# Recognition of a surface-adhesin E family protein by a minibinder

The target is a surface-adhesin E family protein from Stenotrophomonas maltophilia.

Target sequence: MKRMFFLLIAVAPAMAIAAGDDSRWLSIGRSPSGIETSVDKETVVRSGGNVTVWLRFTNGGKPLPRGDARVTEHKARIRYSCEAMTATYLSQSMHDNKGEYISGGPLSSVDAISPDSVNESVWRLFCTNP

Starting minibinder: MKDIKSYISEELPNVIMGAIFMGDSDEVVKKMIRRKLLKDYFGGDDSEKTLKKAEKLADIIFEYIMFDVDKKKIKFGKDEKEFDEELKKVLNS

Structure prediction before any mutation:
């Protein structure tokens, strides 16, 4: 379903992916394309005007866009500079629907936070809400 | 970076790998790619000709970029010949 309506579009399953760690992942929003962004509430680090978080991106059990059909989960560790409004990608990993690692590793790219981006939503959540 | 095909195939994927799976809108992703091209390949040149070329390149890159699970790397479409032809059209314009 391309419309994000009620979340109740029943999907899935009995094959709900009962990852044992879902309680630590707090959903913070869903994009118009249906991608759910969650933050790992147990690894948030605040230091020196920066907030570093692990984010998880999922698509209701379906493959993520722009990947092979096997990629259903992406995680990224991102450091947000609250004052400079930048996002620094520190590492990332991609996983299949069984939770198995496919690819990942350290990153070192920095982006200015764009209007209407996922990074802006995360920055707003952590940098503008005490 | 000597030529744009080499930059697009060897360097650009590393700088955008984490961002392409975040679920941002097409326009946000295209703007990010264009910004990287302008900064990292075009040296910050802001001439109208270069801005227009970077925009067209970003559109084509966005249309074709995908992750190849078996090779564990970014590729440009199922058949990269089609990407190569579209890239030539932009570079020759």
């Amino acid at each position: 379903m391309k419309r994000m309506f009620f979340l109740l579009i029943a999907v899935a399953p009995a094959m709900a992916i009962a990852a044992g760690d879902d309680s630590r992942w707090l959903s913070i929003g869903r994009s118009p394309s249906g991608i759910e962004t969650s933050v790992d509430k147990e690894t948030v680090v605040r230091s020196g005007g920066n907030v570093t978080v692990w984010l998880r991106f999922t698509n209701g059990g379906k493959p993520l866009p722009r990947g092979d059909a096997r990629v259903t989960e992406h995680k990224a560790r991102i450091r947000y500079s609250c004052e400079a409004m930048t996002a620094t990608y520190l590492s990332q990993s991609m996983h299949d629907n069984k939770g198995e690692y496919i690819s990942g590793g350290p990153l070192s790219s920095v982006d200015a936070i764009s209007p209407d981006s996922v990074n802006e939503s995360v920055w707003r959540l952590f940098c503008t809400n005490p | 970076m000597k030529d744009i095909k080499s930059y697009i195939s060897e360097e650009l994927p590393n700088v955008i790998m984490g961002a392409i799976f975040m679920g941002d809108s097409d326009e946000v992703v295209k703007k990010m790619i264009r910004r990287k091209l302008l900064k990292d390949y075009f040296g910050g040149d802001d001439s109208e000709k270069t801005l227009k070329k970077a925009e067209k390149l970003a559109d084509i890159i966005f249309e074709y970029i995908m992750f190849d699970v078996d090779k564990k790397k970014i590729k440009f479409g199922k058949d990269e010949k089609e990407f190569d032809e579209e890239l030539k059209k932009v570079l020759n314009s």

All structures, and the effect of every edit on binding, are computational predictions rather than measurements.

## D24K

With D24K, the predicted affinity of the binder for the target falls sharply. In the starting design, which is the first template, loop residue Asp24 rests against target Ser117 and Val118 and hydrogen-bonds to the Val118 backbone. The lysine variant cannot be placed reliably on the target. A carboxylate probably suits this spot because the start of a helix exposes backbone NH groups, whose hydrogen bonds lysine cannot accept.

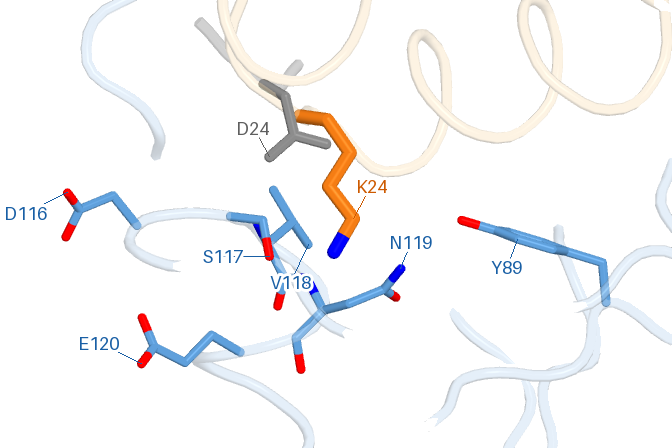
D24K laid onto the template's pose near target Ser117, Val118 and Asn119, with the old side chain gray, the new one orange and target residues blue. Only one of the repeated predictions is pictured each time, with dashes for its possible hydrogen bonds; only those that persist from model to model count as bonds in the text.

## G23S/K36R

Given G23S/K36R, binding is expected to diminish. Binder Ser23 trades glycine's backbone hydrogen bonds to target Ser31 and Ser33 for contact with Ile35 and a hydrogen bond to Thr37. In the binder's second helix, Arg36 keeps the salt bridge to target Asp111 but loses lysine's hydrogen bond to the Val110 backbone. Either edit could be responsible.

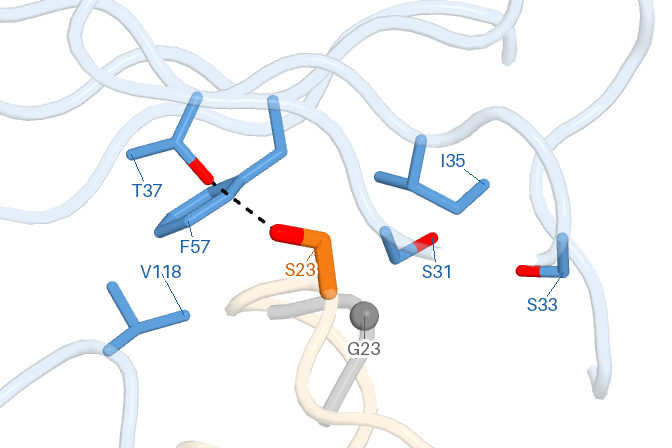
G23S beside target Ser31, Ser33, Ile35 and Thr37.

## F62Y

For F62Y, predicted binding goes up, and this variant becomes the template. Either ring, projecting from the binder's third helix, lies against target Arg66, and both designs make a backbone hydrogen bond to that residue. A hydroxyl may be welcome beside the polar guanidinium group, but the unchanged contacts do not explain the gain.

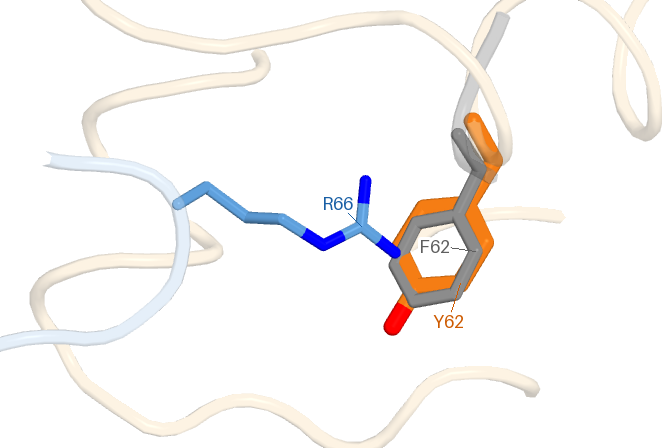
F62Y beside target Arg66.

## I65S/D70H

With I65S/D70H, the computed affinity falls. Position 65, in the binder's first strand, keeps its backbone hydrogen bond to target Arg66. In the following loop, binder Asp70 forms a salt bridge with target Arg70, whereas histidine finds no lasting partner. The lost charge pair is a plausible cause, although the serine may contribute.

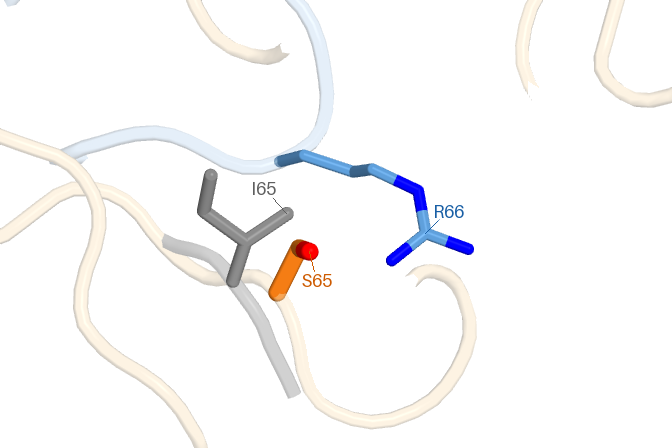
I65S beside target Arg66.

## N14D

Given N14D, expected binding is essentially unaltered, and the edit is not kept. Asparagine and aspartate, at this site in the binder's first helix, both touch target Leu107. Their similar shapes seem to serve equally well, with no evident benefit from the charge.

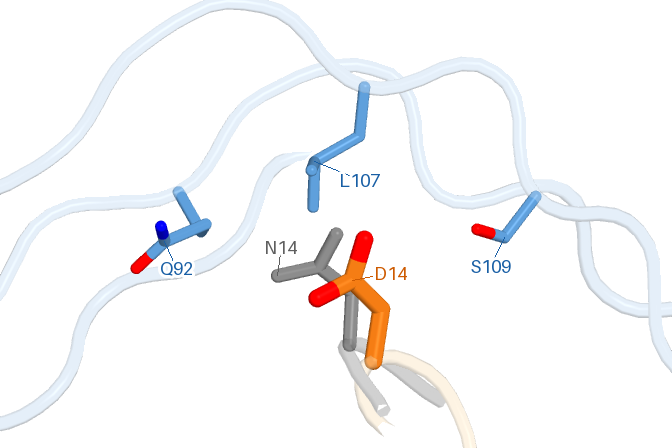
N14D near target Gln92, Leu107 and Ser109.

## F67Y

For F67Y, predicted binding more or less stays put, so the template keeps Phe67. In the binder's first strand, tyrosine preserves the main-chain hydrogen bond with target Arg66 and the packing against Val71 and Met94. Contact with target Ser103 becomes a hydrogen bond, which may only repay the cost of taking the hydroxyl out of water.

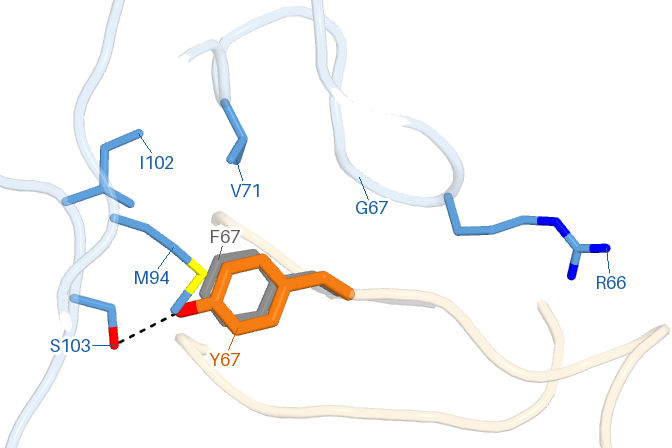
F67Y among target Arg66, Val71, Met94 and Ser103.

## V15S/G23P

With V15S/G23P, the modelled affinity rises, and both edits join F62Y in the template. Binder Gly23 only grazes the target in the preceding template, but proline settles against target Ile35, Phe57 and Val118. In the binder's first helix, Ser15 gives up valine's packing against target Tyr89 and Asp111, while binder Met17, Ala19 and Phe21 gain contacts with target Leu107, Tyr89 and Gln92, respectively.

A few contacts disappear, including that of binder Phe21 with target Leu64. Proline plausibly covers a hydrophobic patch while stiffening the loop, though this variant alone cannot divide the credit.

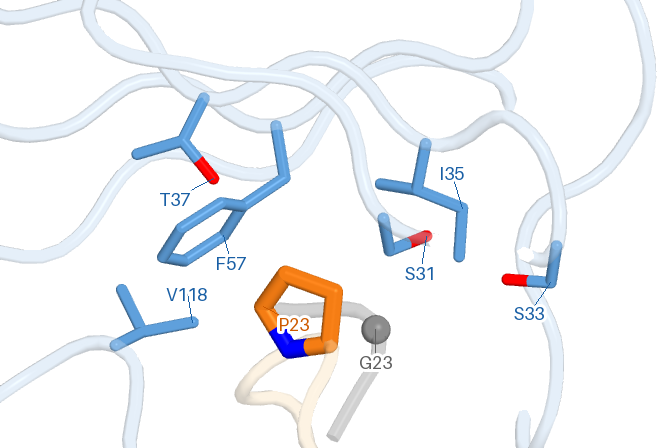
G23P near target Ile35, Phe57 and Val118.

## F21N

Given F21N, binding is expected to be greatly diminished. The ring of binder Phe21 lies against target His74, Gln92 and Met94, whereas the small, polar asparagine hardly reaches the surface. The binder shifts, and its Met22 and Pro23 lose some hydrophobic contacts, suggesting that the ring helps seat the whole loop.

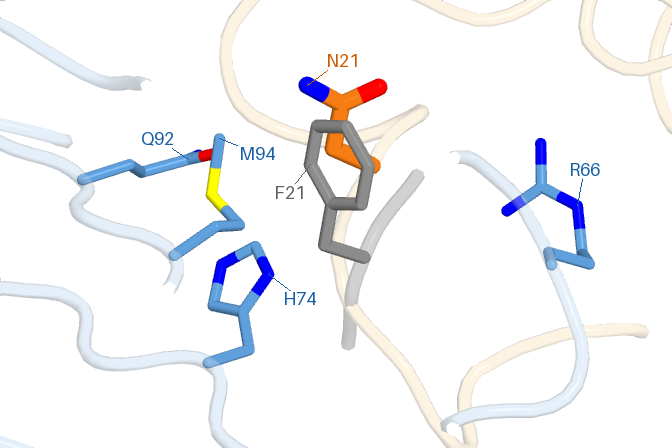
F21N near target Arg66, His74, Gln92 and Met94.

## G18M/K36H

For G18M/K36H, predicted binding goes down steeply. Binder Gly18 makes little contact, while methionine reaches target His74, Tyr89 and Leu107, and neighbouring loop residues lose packing. Binder His36 retains neither lysine's salt bridge to target Asp111 nor its hydrogen bond to the Val110 backbone. Both changes could be costly.

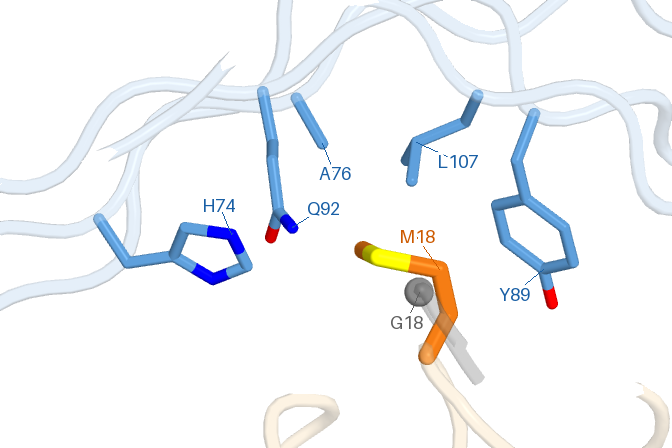
G18M among target His74, Tyr89 and Leu107.

## P23I

With P23I, the predicted affinity drops a long way. Binder Pro23 fits against target Ile35, Phe57 and Val118, but the isoleucine variant has no dependable bound structure for comparison. Hydrophobicity alone appears insufficient, and proline's compact ring or restricted backbone may be what counts.

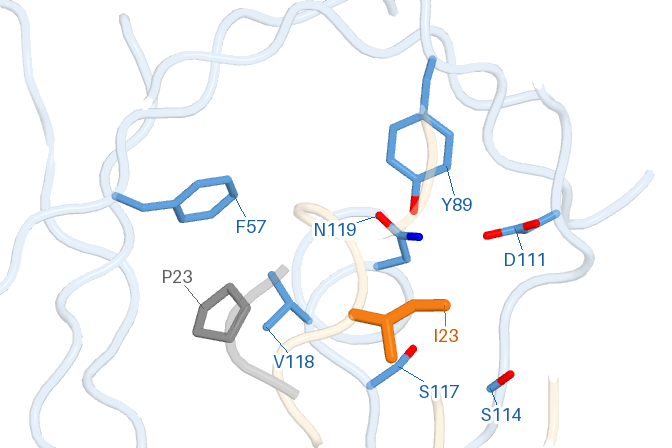
P23I laid onto the template's pose, with target Phe57, Tyr89 and Val118.

## G18M

Given G18M alone, expected binding is again much diminished, so this edit is harmful even with binder Lys36 intact. Unlike glycine, Met18 presses against target His74, Ala76, Tyr89, Gln92 and Leu107. Yet binder Met17, Ala19 and Phe21 lose their respective contacts with target Leu107, Tyr89 and Gln92. The new side chain seems to displace its neighbours from a surface they already fit.

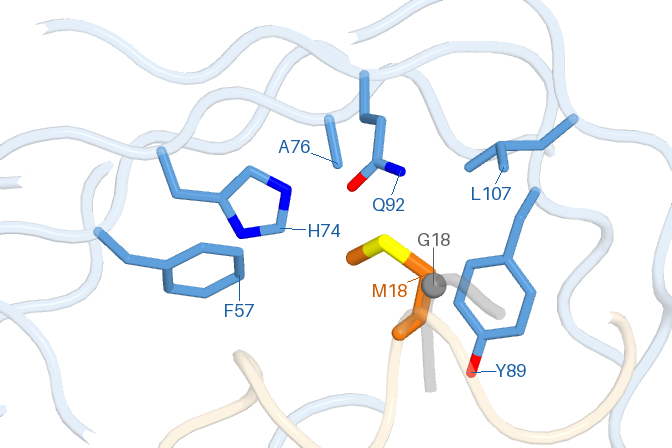
G18M among target His74, Ala76, Tyr89, Gln92 and Leu107.

## F21L/K72F

For F21L/K72F, computed binding goes down markedly. Binder Leu21 keeps target His74 and Gln92 as partners and adds Ala76 and a backbone hydrogen bond to Arg66, but loses Met94. Binder Asp24 leaves target Ser117 and Val118 for Ser31 and Ser33. Position 72, in the binder's second strand, goes from marginal contact to none that persists. The disturbed loop is the likelier cause, though neither edit is isolated.

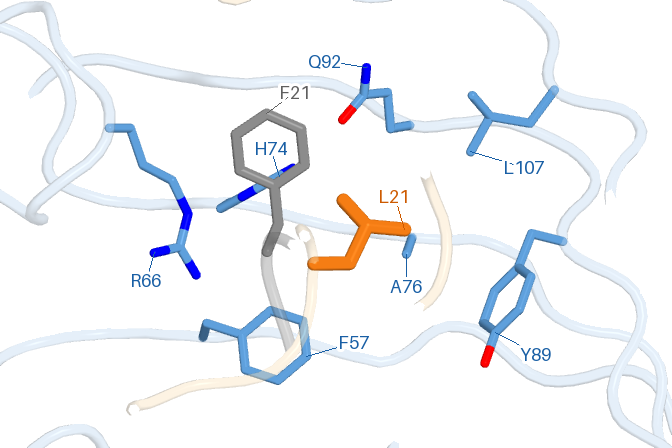
F21L near target Arg66, His74, Ala76 and Gln92.

## F67D

With F67D, the modelled affinity falls heavily. Binder Phe67 pairs its backbone with target Arg66 and covers Met94, while aspartate holds no stable contact. Binder Phe21 and Tyr62 lose packing too. Since tyrosine is tolerated here, a large ring probably helps hold the strand in place, as a small charged group cannot.

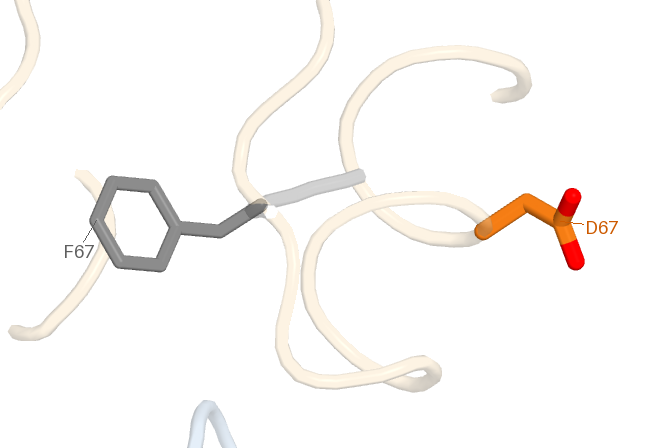
F67D, with the template binder laid onto the variant's pose.

## M22Y/F67M

Given M22Y/F67M, far weaker binding is expected. In the template, binder Met22 nestles among target Phe57, Ile78, Tyr89 and Val118, and binder Phe67 covers target Met94. The variant's placement is too uncertain to assign contacts. A rigid tyrosine may not fit where flexible methionine does, but losing the ring at position 67 could also matter.

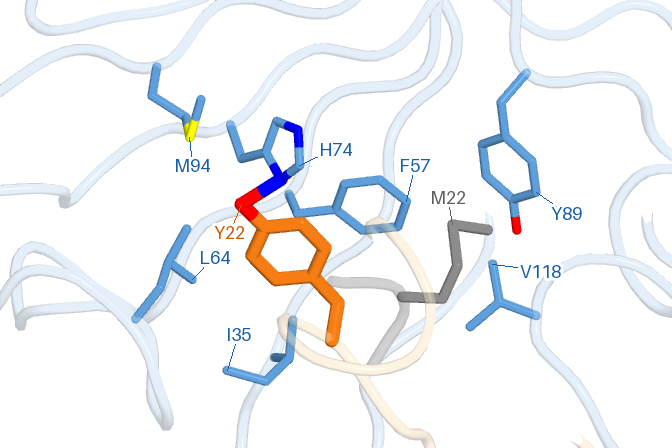
M22Y with target Phe57, Tyr89 and Val118.

## F21Y/P23F

For F21Y/P23F, predicted binding goes down by a wide margin. Binder Tyr21 keeps target Gln92 but exchanges His74 and Met94 for Leu107. Binder Phe23 keeps target Phe57 but leaves Ile35 and Val118 for Leu64, Pro65 and His74. The binder moves, which suggests that the enlarged loop no longer fits its original seat.

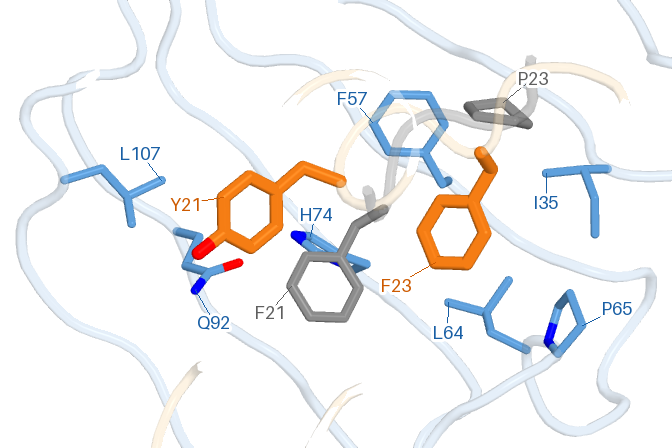
F21Y and P23F with target Phe57, Leu64, His74, Gln92 and Leu107.

## P23G

With P23G, the predicted affinity falls. Restoring glycine removes proline's packing against target Ile35, Phe57 and Val118, and the contacts that binder Met17, Ala19 and Phe21 gained with V15S/G23P vanish too. Because binder Ser15 remains, this reversal isolates a contribution from proline, apparently both as a contact and as an organiser of the loop.

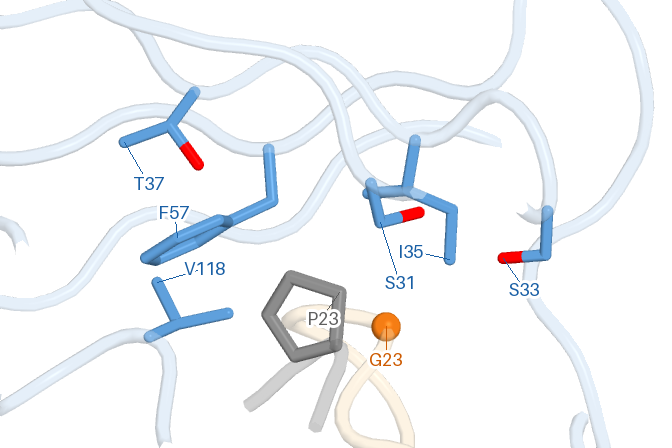
P23G near target Ser31, Ser33, Ile35, Phe57 and Val118.

## M22S/D24E

Given M22S/D24E, expected binding is severely diminished. Binder Ser22 makes a backbone hydrogen bond to target Arg66 but vacates methionine's hydrophobic site. Binder Glu24 preserves aspartate's contacts and adds a hydrogen bond to the backbone of target Asn119. This points toward the missing methionine, without clearing the glutamate.

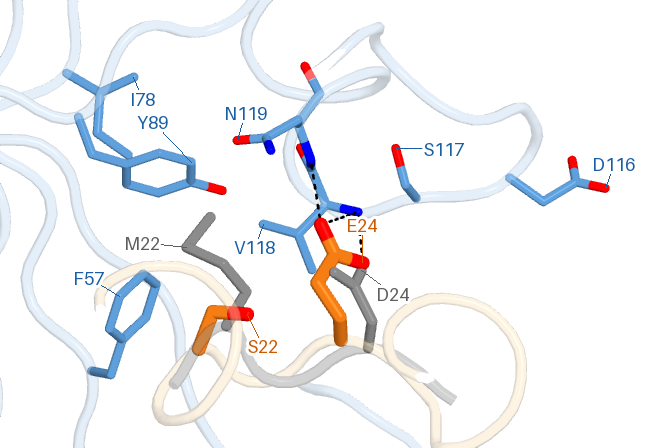
M22S and D24E with target Phe57, Ile78, Tyr89, Val118 and Asn119.

## F21M/F67K

For F21M/F67K, computed binding goes down sharply. Binder Met21 still touches target Met94 and adds Arg66, but loses Gln92 and meets His74 through a backbone hydrogen bond instead of packing. Binder Lys67 keeps none of phenylalanine's contacts. The binder shifts and its Asp24 leaves target Val118, consistent with the two rings helping to fix its orientation.

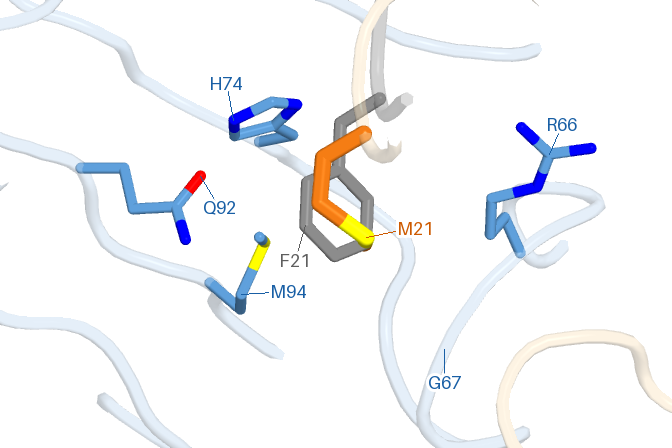
F21M near target Arg66, His74, Gln92 and Met94.

## V15S/G23P/F62Y and the target's preferences

The best design carries V15S/G23P/F62Y. It is predicted to bind far better than the starting design, and its interface is modelled with confidence.

Final sequence: MKDIKSYISEELPNSIMGAIFMPDSDEVVKKMIRRKLLKDYFGGDDSEKTLKKAEKLADIIYEYIMFDVDKKKIKFGKDEKEFDEELKKVLNS

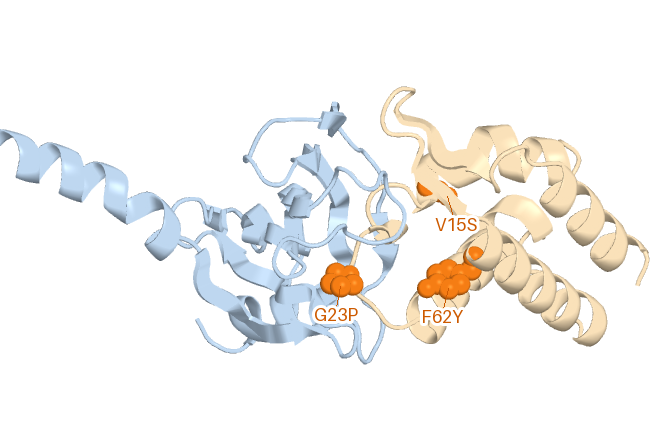
The whole final complex, with the target pale blue, the binder pale orange and the side chains changed by V15S/G23P/F62Y as orange spheres.

The predictions favor a closely fitted, largely hydrophobic binder loop. Phe21 supplies a ring for target His74, Gln92 and Met94. Binder Met22 offers a flexible nonpolar chain to target Phe57, Ile78, Tyr89 and Val118, although it is never edited alone. Compact Pro23 covers target Ile35, Phe57 and Val118, and binder Asp24 presents a hydrogen-bond acceptor to the target's Val118 backbone. Glycine at binder position 18 appears to leave room for this arrangement.

Outside the loop, the predictions favor tyrosine at binder position 62 against target Arg66, and phenylalanine or tyrosine at binder position 67 over target Met94. Paired edits also suggest keeping the salt bridges from binder Lys36 to target Asp111 and from binder Asp70 to target Arg70.

On the binder, they disfavor bulk at 18, a small polar residue at 21, replacement of Pro23, positive charge at 24 and charge at 67. New contacts bring no predicted benefit in these variants when they come with an unseated loop.